Our target is the autoproteolytic subunit of DNA polymerase V from Pseudomonadota, part of an error-prone enzyme that copies past damaged DNA. The binder is a nanobody of 113 residues.

Here is the target sequence: MVQGTVRAGFPSPADDFSVKRHDLNELLITHPSATFFWRVRGTSMLAAGIADGDILVVNRALVPHHGDIVVAEVDNDFTVKYLHKRAGRVKLRAADPTFPDIVFEDAEAQRLVVVGVVTSTIKRFR

And here is the starting binder: QVQLQESGGGLVQAGGSLRLSCAASGNTYSTRYMGWYRQAPGKEREFVAAIEWDGSADYADSVKGRFTISRDNAKNTVYLQMNSLKPEDTAVYYCASISYGYWGQGTQVTVSS

Backbone model:
Amino acid sequence: MVQGTVRAGFPSPADDFSVKRHDLNELLITHPSATFFWRVRGTSMLAAGIADGDILVVNRALVPHHGDIVVAEVDNDFTVKYLHKRAGRVKLRAADPTFPDIVFEDAEAQRLVVVGVVTSTIKRFR
Amino acid sequence: QVQLQESGGGLVQAGGSLRLSCAASGNTYSTRYMGWYRQAPGKEREFVAAIEWDGSADYADSVKGRFTISRDNAKNTVYLQMNSLKPEDTAVYYCASISYGYWGQGTQVTVSS
């Protein structure tokens, strides 16, 4: 399966690494062809441990459930939020309550697409 | 809302082939990223394959090279061609609208040794 380039602000296939990365892949990646990396911009998820500049491991083989942290596309904008999905009602919720919920009365008509489920974050200090 | 109906399961000898279908009805926007999953008795449901609207596909390592996912967008139908079947492929196979979490009822595939 093909691994693509990680790009800030856009989902992309995981990059094709020619170096031995299989130990890290075994730890973090269960579906390499359906997994990609996403650089975080912003602070709305800081209370969940996801800071500006962190890298998200996003698994597109997982079906999203209520309470998952997801990368979602709304009107061609991408965001990382908690997915609230109950009784036909869908919301994207920041970890920081000062950010307003994004509420969807009809997620399909309003073009919400959950791109993938965030399974890990990679925090680099150097 | 979308309704998903799988068909094409059955009993087959090891080394044989089956083709599963998943017919979707209702809102076509929710079928743009579709997948197949399977669940053997006593095991967790696992990813098999996924397909984008444009036909781009991804596969679990355990089925790569043997299974092919495809779609006919005019019929809003997704297919799973399963070749070189093994007893380990025995499971209930489910179709899903992955982004929205819609599931079909499942179709049984049994591969005898």

Numbering runs sequentially along each chain, without an antibody numbering scheme. The site takes in a target loop at His31 to Ala34, another at Arg60 to Val63, a strand carrying Lys85, and the stretch from Glu108 to Val114. At the outset, the binder's CDR2 lies against the first loop, with its Glu52 reaching across to form a salt bridge with target Arg60. Binder Tyr33 also meets Arg60, framework aromatics rest on the two loops, and CDR1 and CDR3 face the stretch beginning at Glu108.

Every structure here, and every judgment that a change strengthens, weakens or preserves binding, comes from computation rather than measurement. We compare each variant with the best design so far, which we call the template. Changes are always in the binder.

We begin in CDR2. As long as p.Asp58Ser is included, the binder is predicted to outbind the starting design. Both aspartate and serine rest against target Ser33 and Ala34, so the contacts alone do not explain the gain. Neither neighbor offers a positive charge, and a neutral side chain may simply cost less to shield from water. Ser58 goes into the template.

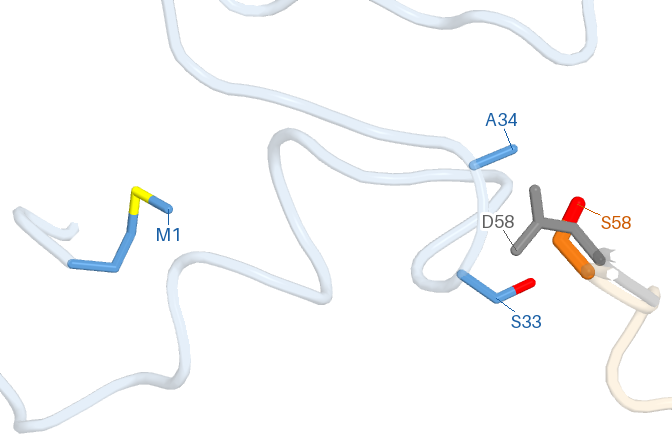
The p.Asp58Ser change beside target Ser33 and Ala34, with the old side chain gray, the new one orange and the target's residues blue. These views use one predicted model apiece and draw its polar contacts as dashes; a bond that most other predictions lack is treated as absent in the text.

The p.Tyr29Gly + p.Tyr59His + p.Tyr100Phe variant is modelled to engage the target less strongly than the template does. Position 29 in CDR1 has no steady contact before or after, and position 59 in CDR2 keeps its backbone hydrogen bond to target Ser33. In CDR3, Phe100 retains the backbone bond to target Lys85, but trades tyrosine's bond to the Leu112 backbone for packing against Gln110. We cannot assign the loss to any one change, and the template stands.

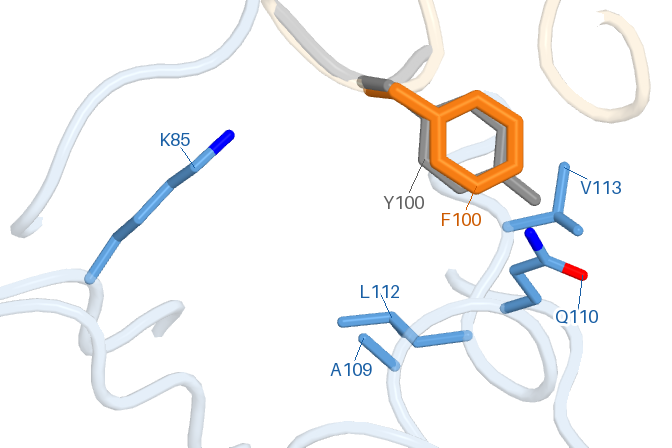
The p.Tyr100Phe change among target Lys85, Gln110 and Leu112.

Now the binder is changed by p.Arg32Leu. What follows for predicted binding is severe impairment. In the template, this CDR1 arginine only grazes target Val113, yet with leucine there is no reliable model of the complex. So slight a contact does not explain so large a loss. Perhaps the charge matters, or arginine helps shape the loop. We keep Arg32.

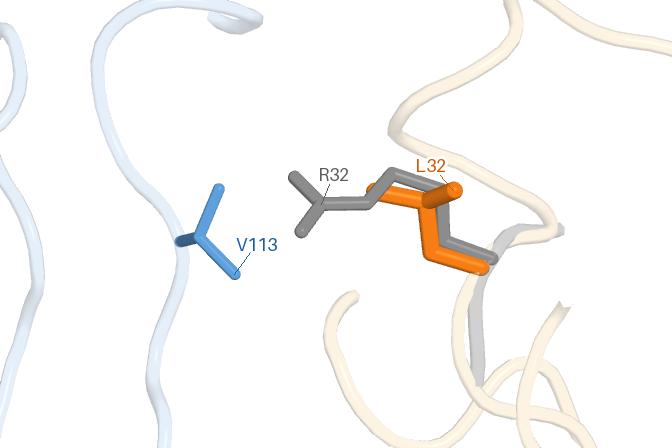
The p.Arg32Leu change near target Val113, with the variant laid onto the template's pose.

Taken alone, p.Tyr100Phe is predicted to leave binding about as tight as the template's. Removing the hydroxyl costs the hydrogen bond to the target's Leu112 backbone, while the ring packs on Glu108 and the backbone bond to Lys85 survives. Elsewhere, binder Gln1 and Ser30 gain hydrogen bonds to target Glu108, and binder Tyr29 gains one to the Arg111 backbone. These may offset the loss. The hydroxyl looks dispensable here, but with no gain, the template is unchanged.

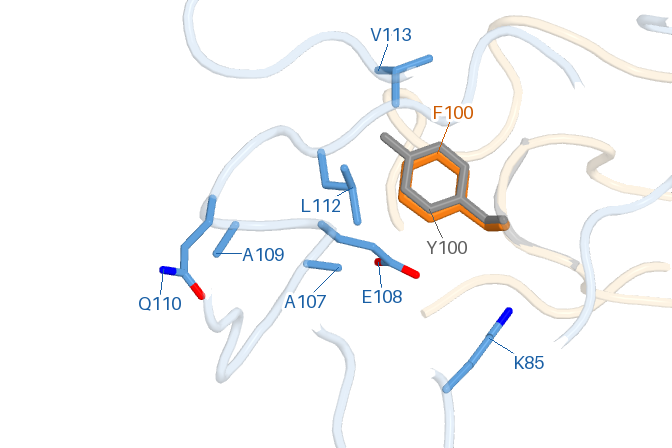
The p.Tyr100Phe change with target Lys85, Glu108 and Leu112.

We evaluate p.Ser99Trp + p.Tyr100Asp for its effect on binding, and the computed call is unfavorable. Like the serine it replaces, Trp99 hydrogen-bonds to the backbone of target Val114, and it adds packing on Val113 and Val114. Asp100 keeps the backbone bond to Lys85 but loses the bond to Leu112. The bulky indole may be awkward against this strand, or the carboxylate may be poorly accommodated. Neither change is kept.

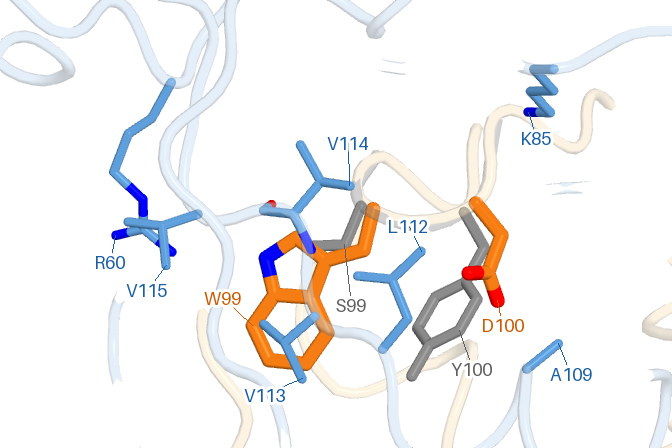
The p.Ser99Trp + p.Tyr100Asp changes near target Lys85 and Leu112 to Val115.

For p.Tyr29Gly + p.Ser30Gly + p.Tyr100Phe, the predicted verdict is an impaired binder. Positions 29 and 30 go from having no steady contact to just brushing target Gln110. Phe100 packs on Gln110 and again gives up the bond to Leu112, while binder Arg32 gains a salt bridge with target Glu73. Adjacent glycines could make CDR1 more flexible and costlier to order, although this combination cannot establish that. We stay with the template.

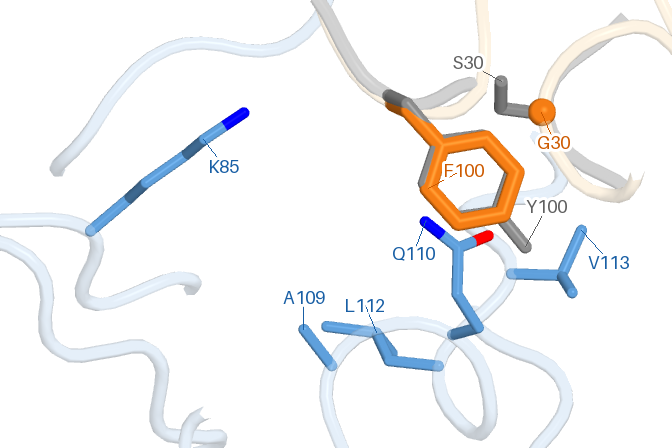
The p.Tyr100Phe and p.Ser30Gly changes, with target Lys85, Gln110 and Leu112.

With p.Tyr29Gly + p.Tyr100Phe + p.Gly101Asn included, the binder is expected to track the template closely. Gly29 skims target Ala109 and Gln110, and Phe100 replaces the bond to Leu112 with packing on Ala109 and Leu112. Asn101 settles against target Val63, which glycine hardly reached. Binder Asn27 gains hydrogen bonds to target Asp106, and the Arg32 bridge to Glu73 appears again. The added contacts bring no net advantage, and the changes are set aside.

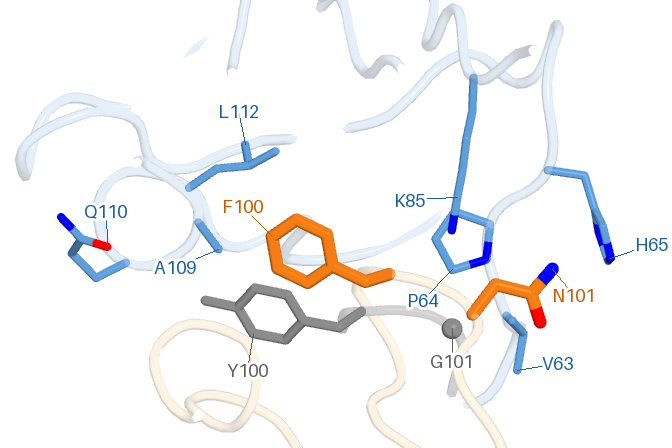
The p.Tyr100Phe and p.Gly101Asn changes near target Val63, Lys85, Ala109 and Leu112.

The p.Glu52Phe + p.Ser99Arg variant is predicted to engage the target far less strongly than the template does. No dependable pose emerges, so we can reason only from the old contacts. Phenylalanine cannot reproduce Glu52's salt bridge with target Arg60. Arginine puts a long, positive side chain where Ser99 bonded to the Val114 backbone, also near Arg60. Either could be damaging, and neither is adopted.

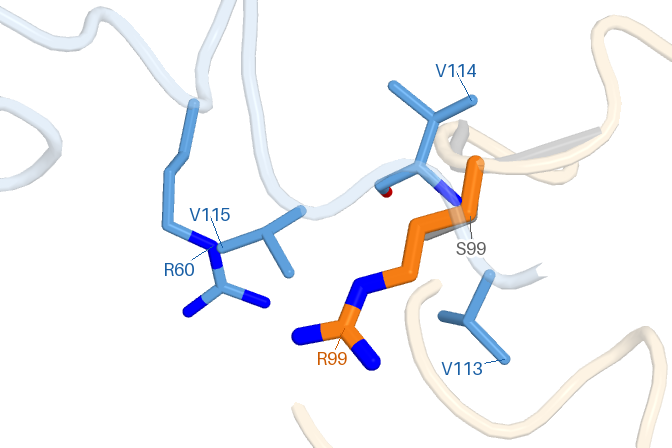
The p.Ser99Arg change near target Arg60 and Val113 to Val115, with the variant laid onto the template's pose.

Next the binder is changed by p.Tyr29Arg + p.Trp53Arg + p.Ile98Gly. The computed consequence is a large impairment, again without a trustworthy pose. Of the original residues, only Ile98 in CDR3 has a steady contact, packing on target Val63, and glycine removes that hydrophobic side chain. The new arginines also add positive charge opposite a site that already has some. These explanations cannot be separated, and the template holds.

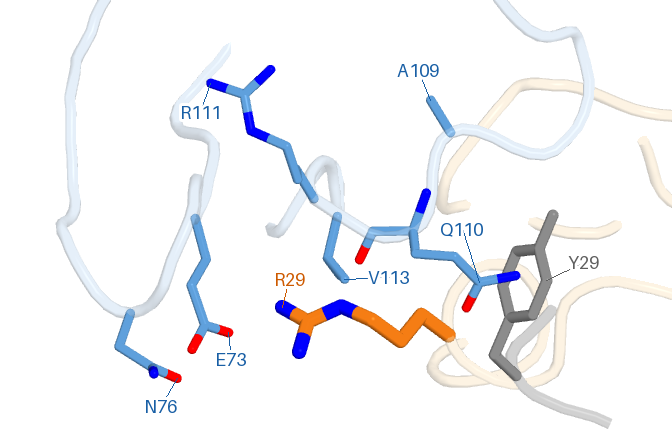
The p.Tyr29Arg change near target Glu73, Gln110, Arg111 and Val113.

On its own, p.Tyr59His may well bind as tightly as the template, according to the prediction. Position 59 hydrogen-bonds to target Ser33 through its own backbone, which histidine supplies just as tyrosine does. That probably explains the tolerance. Tyr59 stays for now.

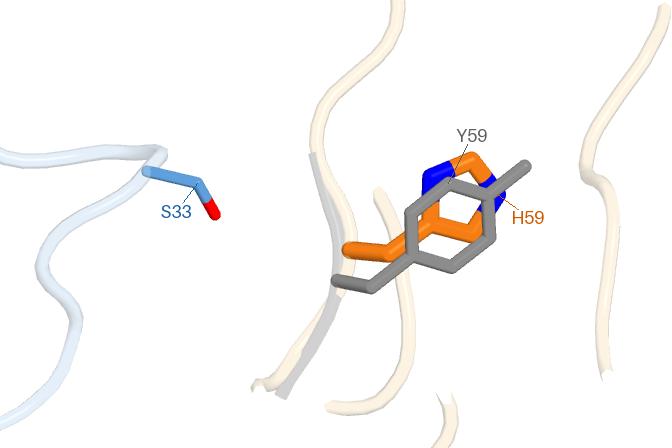
The p.Tyr59His change beside target Ser33.

We evaluate p.Tyr33Arg, and the call on predicted binding is strongly unfavorable. The binder's Tyr33, in CDR1, packs on target Arg60 and hydrogen-bonds to its backbone. Arginine does both and even adds bonds to the backbones of Val114 and Val115. But it also brings a positive charge close to that of Arg60. Repulsion, together with the loss of the aromatic ring, plausibly outweighs the extra bonds. We keep the tyrosine.

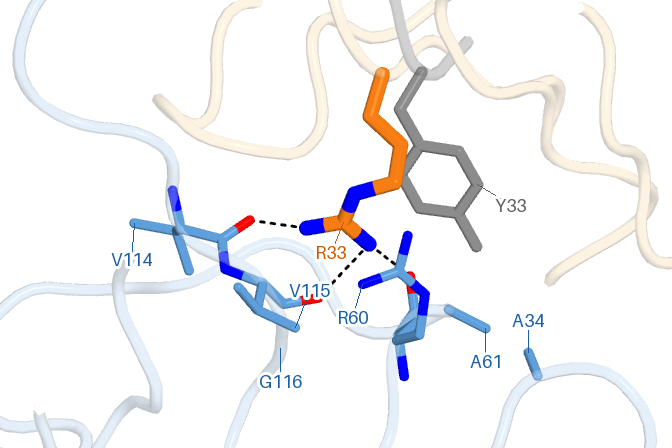
The p.Tyr33Arg change with target Arg60, Val114 and Val115.

For p.Ser58Ile + p.Tyr100Gln, the predicted verdict is an improved binder. Ile58 presents a hydrophobic side chain to target Ala34, where serine touched both Ser33 and Ala34. Gln100 retains the bonds to Lys85 and Leu112 and adds hydrogen bonds to the backbones of Ala109 and Gln110, a job that suits a flexible amide.

The pose shifts as well. Binder Asn27 bonds to the target's Gln110 backbone, Arg32 pairs with Glu73, and Ser99 packs on Val113. Tyr59 loses its bond to target Ser33, and Ser99 now bonds to Val114 only backbone to backbone. We cannot divide the credit between the changes, and both enter the template.

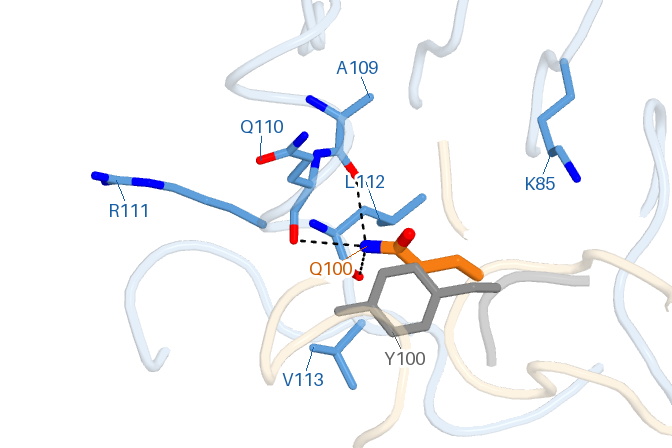
The p.Tyr100Gln change among target Lys85, Ala109, Gln110 and Leu112.

With p.Tyr59His included in this new background, the binder is expected to stay level with the template. Tyrosine and histidine both make only glancing contact with target Ser33, although neighboring Ile58 now packs against it. The side chain at 59 again seems to matter little, and the template is unchanged.

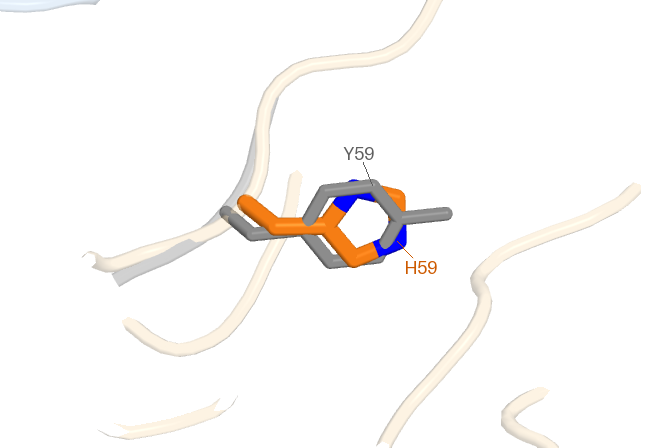
The p.Tyr59His change, with no target residue close enough to be drawn.

The p.Tyr33Phe + p.Ser99His + p.Gly101Ala variant is modelled to engage the target much more weakly than the template does. Phe33 still packs on target Arg60 but has no hydroxyl to bond to its backbone. His99 keeps serine's contacts and adds a bond to the Val114 backbone. Ala101 packs on target Pro64 and Lys85, losing glycine's backbone bond to Lys85. Farther off, binder Asn27 loses its bond to the Gln110 backbone, Arg32 its salt bridge, and Tyr102 its packing on Lys85. The missing hydroxyl and the added bulk in CDR3 are both suspects, and none of the changes is kept.

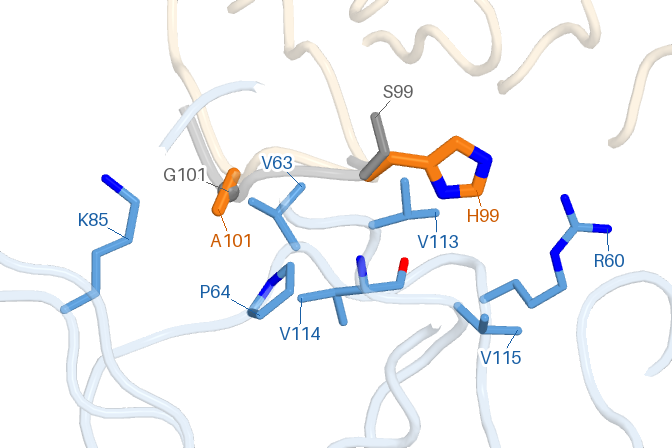
The p.Ser99His and p.Gly101Ala changes near target Pro64, Lys85, Val113 and Val114.

The binder is now changed by p.Ser30Gly, with essentially no net effect on predicted binding. Serine only brushes target Gln110, and glycine makes no steady contact. Binder Asn27 loses its bond to the Gln110 backbone and Ile98 its packing on Val63, apparently at little cost. Ser30 remains in the template.

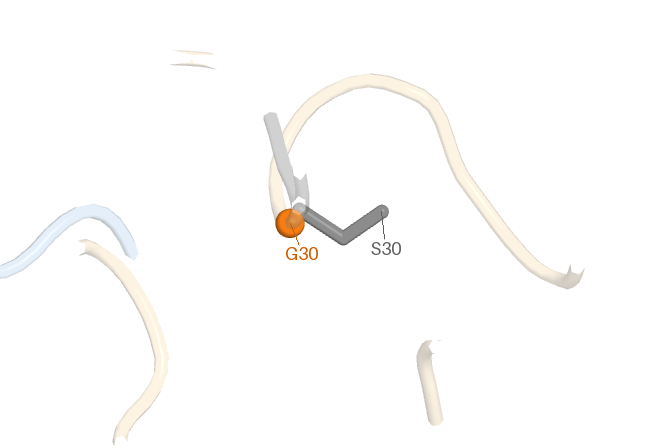
The p.Ser30Gly change, with no target residue near enough to be shown.

Taken alone, p.Asn27Gln is expected to bind less tightly than the template. Asn27, in CDR1, packs on target Gln110 and hydrogen-bonds to both its side chain and its backbone. Glutamine carries the same amide one carbon farther out, and merely grazes Asp106 and Ala109. Binder Tyr29 also loses its packing on Val113, and Gln100 its bond to the Gln110 backbone. Reach appears to matter as much as chemistry here, and we keep Asn27.

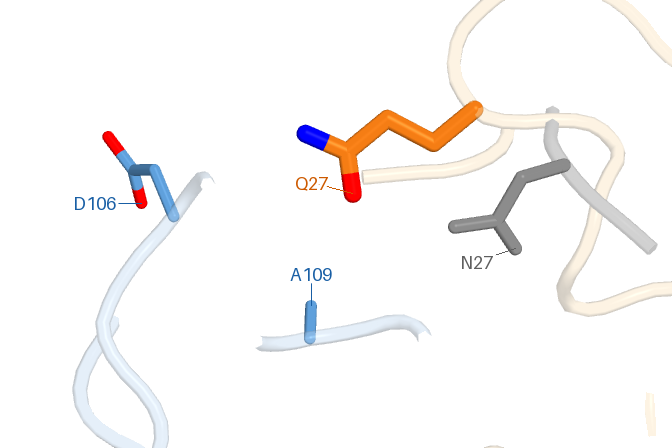
The p.Asn27Gln change near target Asp106 and Ala109, with the old binder laid onto the new pose.

We evaluate p.Tyr29Gly + p.Tyr59His + p.Gln100Phe, and the computed call on binding is favorable. Tyr29 had packed on target Gln110, Arg111 and Val113, whereas Gly29 forms a backbone-to-backbone hydrogen bond with Gln110. His59 restores the backbone bond to target Ser33. Phe100 keeps the bond to Lys85 and exchanges glutamine's other hydrogen bonds for packing on Val90, Ala109 and Leu112, a hydrophobic patch suited to its ring.

The pose shifts again. Binder Asn27 moves from the backbone of Gln110 to that of Asp106, and Arg32 packs on Gln110 and bonds to its backbone. Tyr37 loses its packing on target Ala61, and Ser99 its backbone-to-backbone bond with Val114. All three changes enter the template.

Recall that Gly29, His59 and Phe100 together lowered predicted binding earlier. That variant differs from this one only in having serine at 58. In this background, then, Ile58 makes the difference, perhaps by supporting a pose that the other residues can exploit.

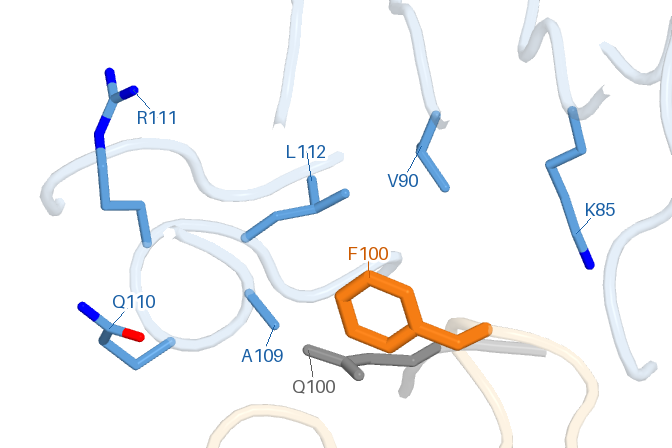
The p.Gln100Phe change among target Lys85, Val90, Ala109 and Leu112.

For p.Asn27Tyr, the predicted verdict is a greatly impaired binder. Tyrosine packs on target Gln110 but loses asparagine's hydrogen bond to the Asp106 backbone. Binder Arg32 lets go of Gln110, and Ile58 loses packing on Arg60. As with glutamine, a longer side chain seems unable to stand in for the short amide and disturbs other contacts. Asn27 stays.

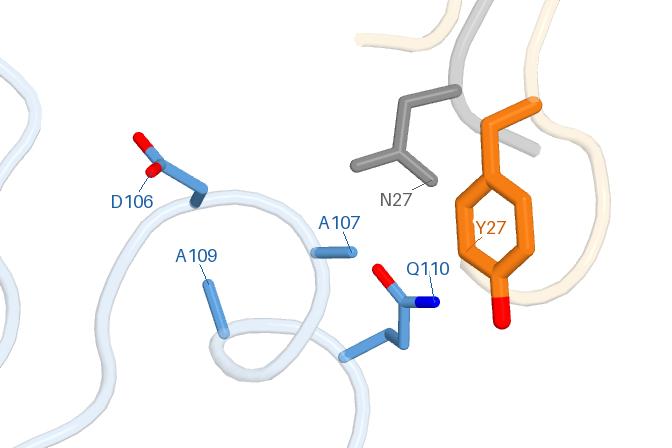
The p.Asn27Tyr change near target Asp106 and Gln110.

As long as p.Ser99Phe is included, the binder is predicted to fall far short of the template. Both residues pack on target Val113 and Val114, but phenylalanine loses serine's hydrogen bond to the Val114 backbone. Binder Asn27 switches from Asp106 to Glu108, and Arg32 loses its Glu73 salt bridge and its bond to Gln110. New packing by Ser30 on Glu108 and Phe100 on Ala107 does not compensate. Tryptophan and histidine could bond to Val114, yet their variants also fared poorly, so bulk may be part of the problem. We keep Ser99.

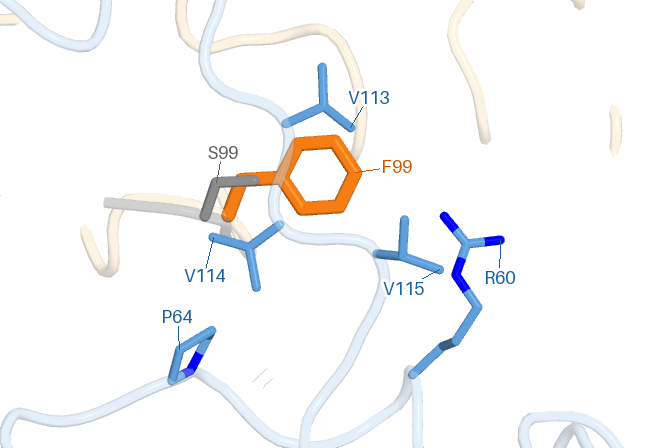
The p.Ser99Phe change beside target Val113 and Val114.

The best design overall is therefore p.Tyr29Gly + p.Asp58Ile + p.Tyr59His + p.Tyr100Phe, relative to the start. Its predicted binding is far better than the starting binder's, and its interface is modelled with confidence.

Here is its sequence: QVQLQESGGGLVQAGGSLRLSCAASGNTGSTRYMGWYRQAPGKEREFVAAIEWDGSAIHADSVKGRFTISRDNAKNTVYLQMNSLKPEDTAVYYCASISFGYWGQGTQVTVSS

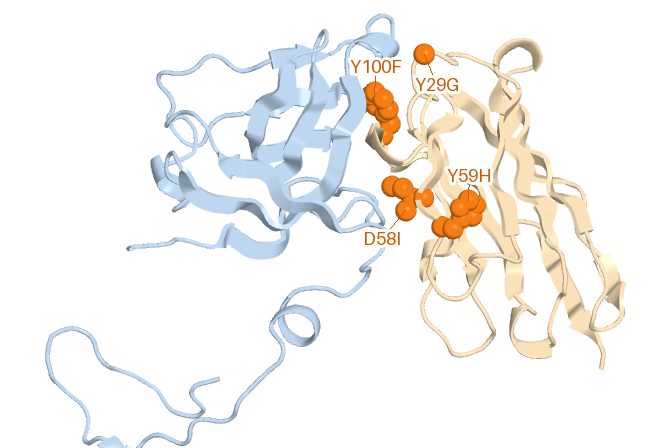
The whole final complex, with the target pale blue, the binder pale orange and the side chains that differ from the start as orange spheres.

So what does this target want from a binder? Around target Arg60, the predictions favor tyrosine at binder position 33, offering a ring and a hydrogen bond, and disfavor a positive charge there. Glu52 supplies the opposite charge, although it was never changed alone. Nearby, they favor hydrophobic isoleucine at 58, against target Ala34, Phe36 and Arg60. Position 59 works through its backbone and accepts tyrosine or histidine.

In CDR1, the predictions favor a short amide at 27 and arginine at 32, which in the best design links target Glu73, Gln110 and Val113. In CDR3, they favor a small, polar serine at 99 beside the Val114 backbone. Phe100 against target Val90, Ala109 and Leu112, together with Gly29, is favored in the presence of Ile58. Binder Ile98 and framework residues Tyr37, Phe47 and Trp103 cover target His31, Ala61 and Val63, though their individual contributions are untested.

The predictions argue against lengthening the side chain at 27, replacing Arg32 with leucine, or putting bulk at 99. They also caution against judging a change by the contacts it adds, since its worth depends on its neighbors and on the pose they share.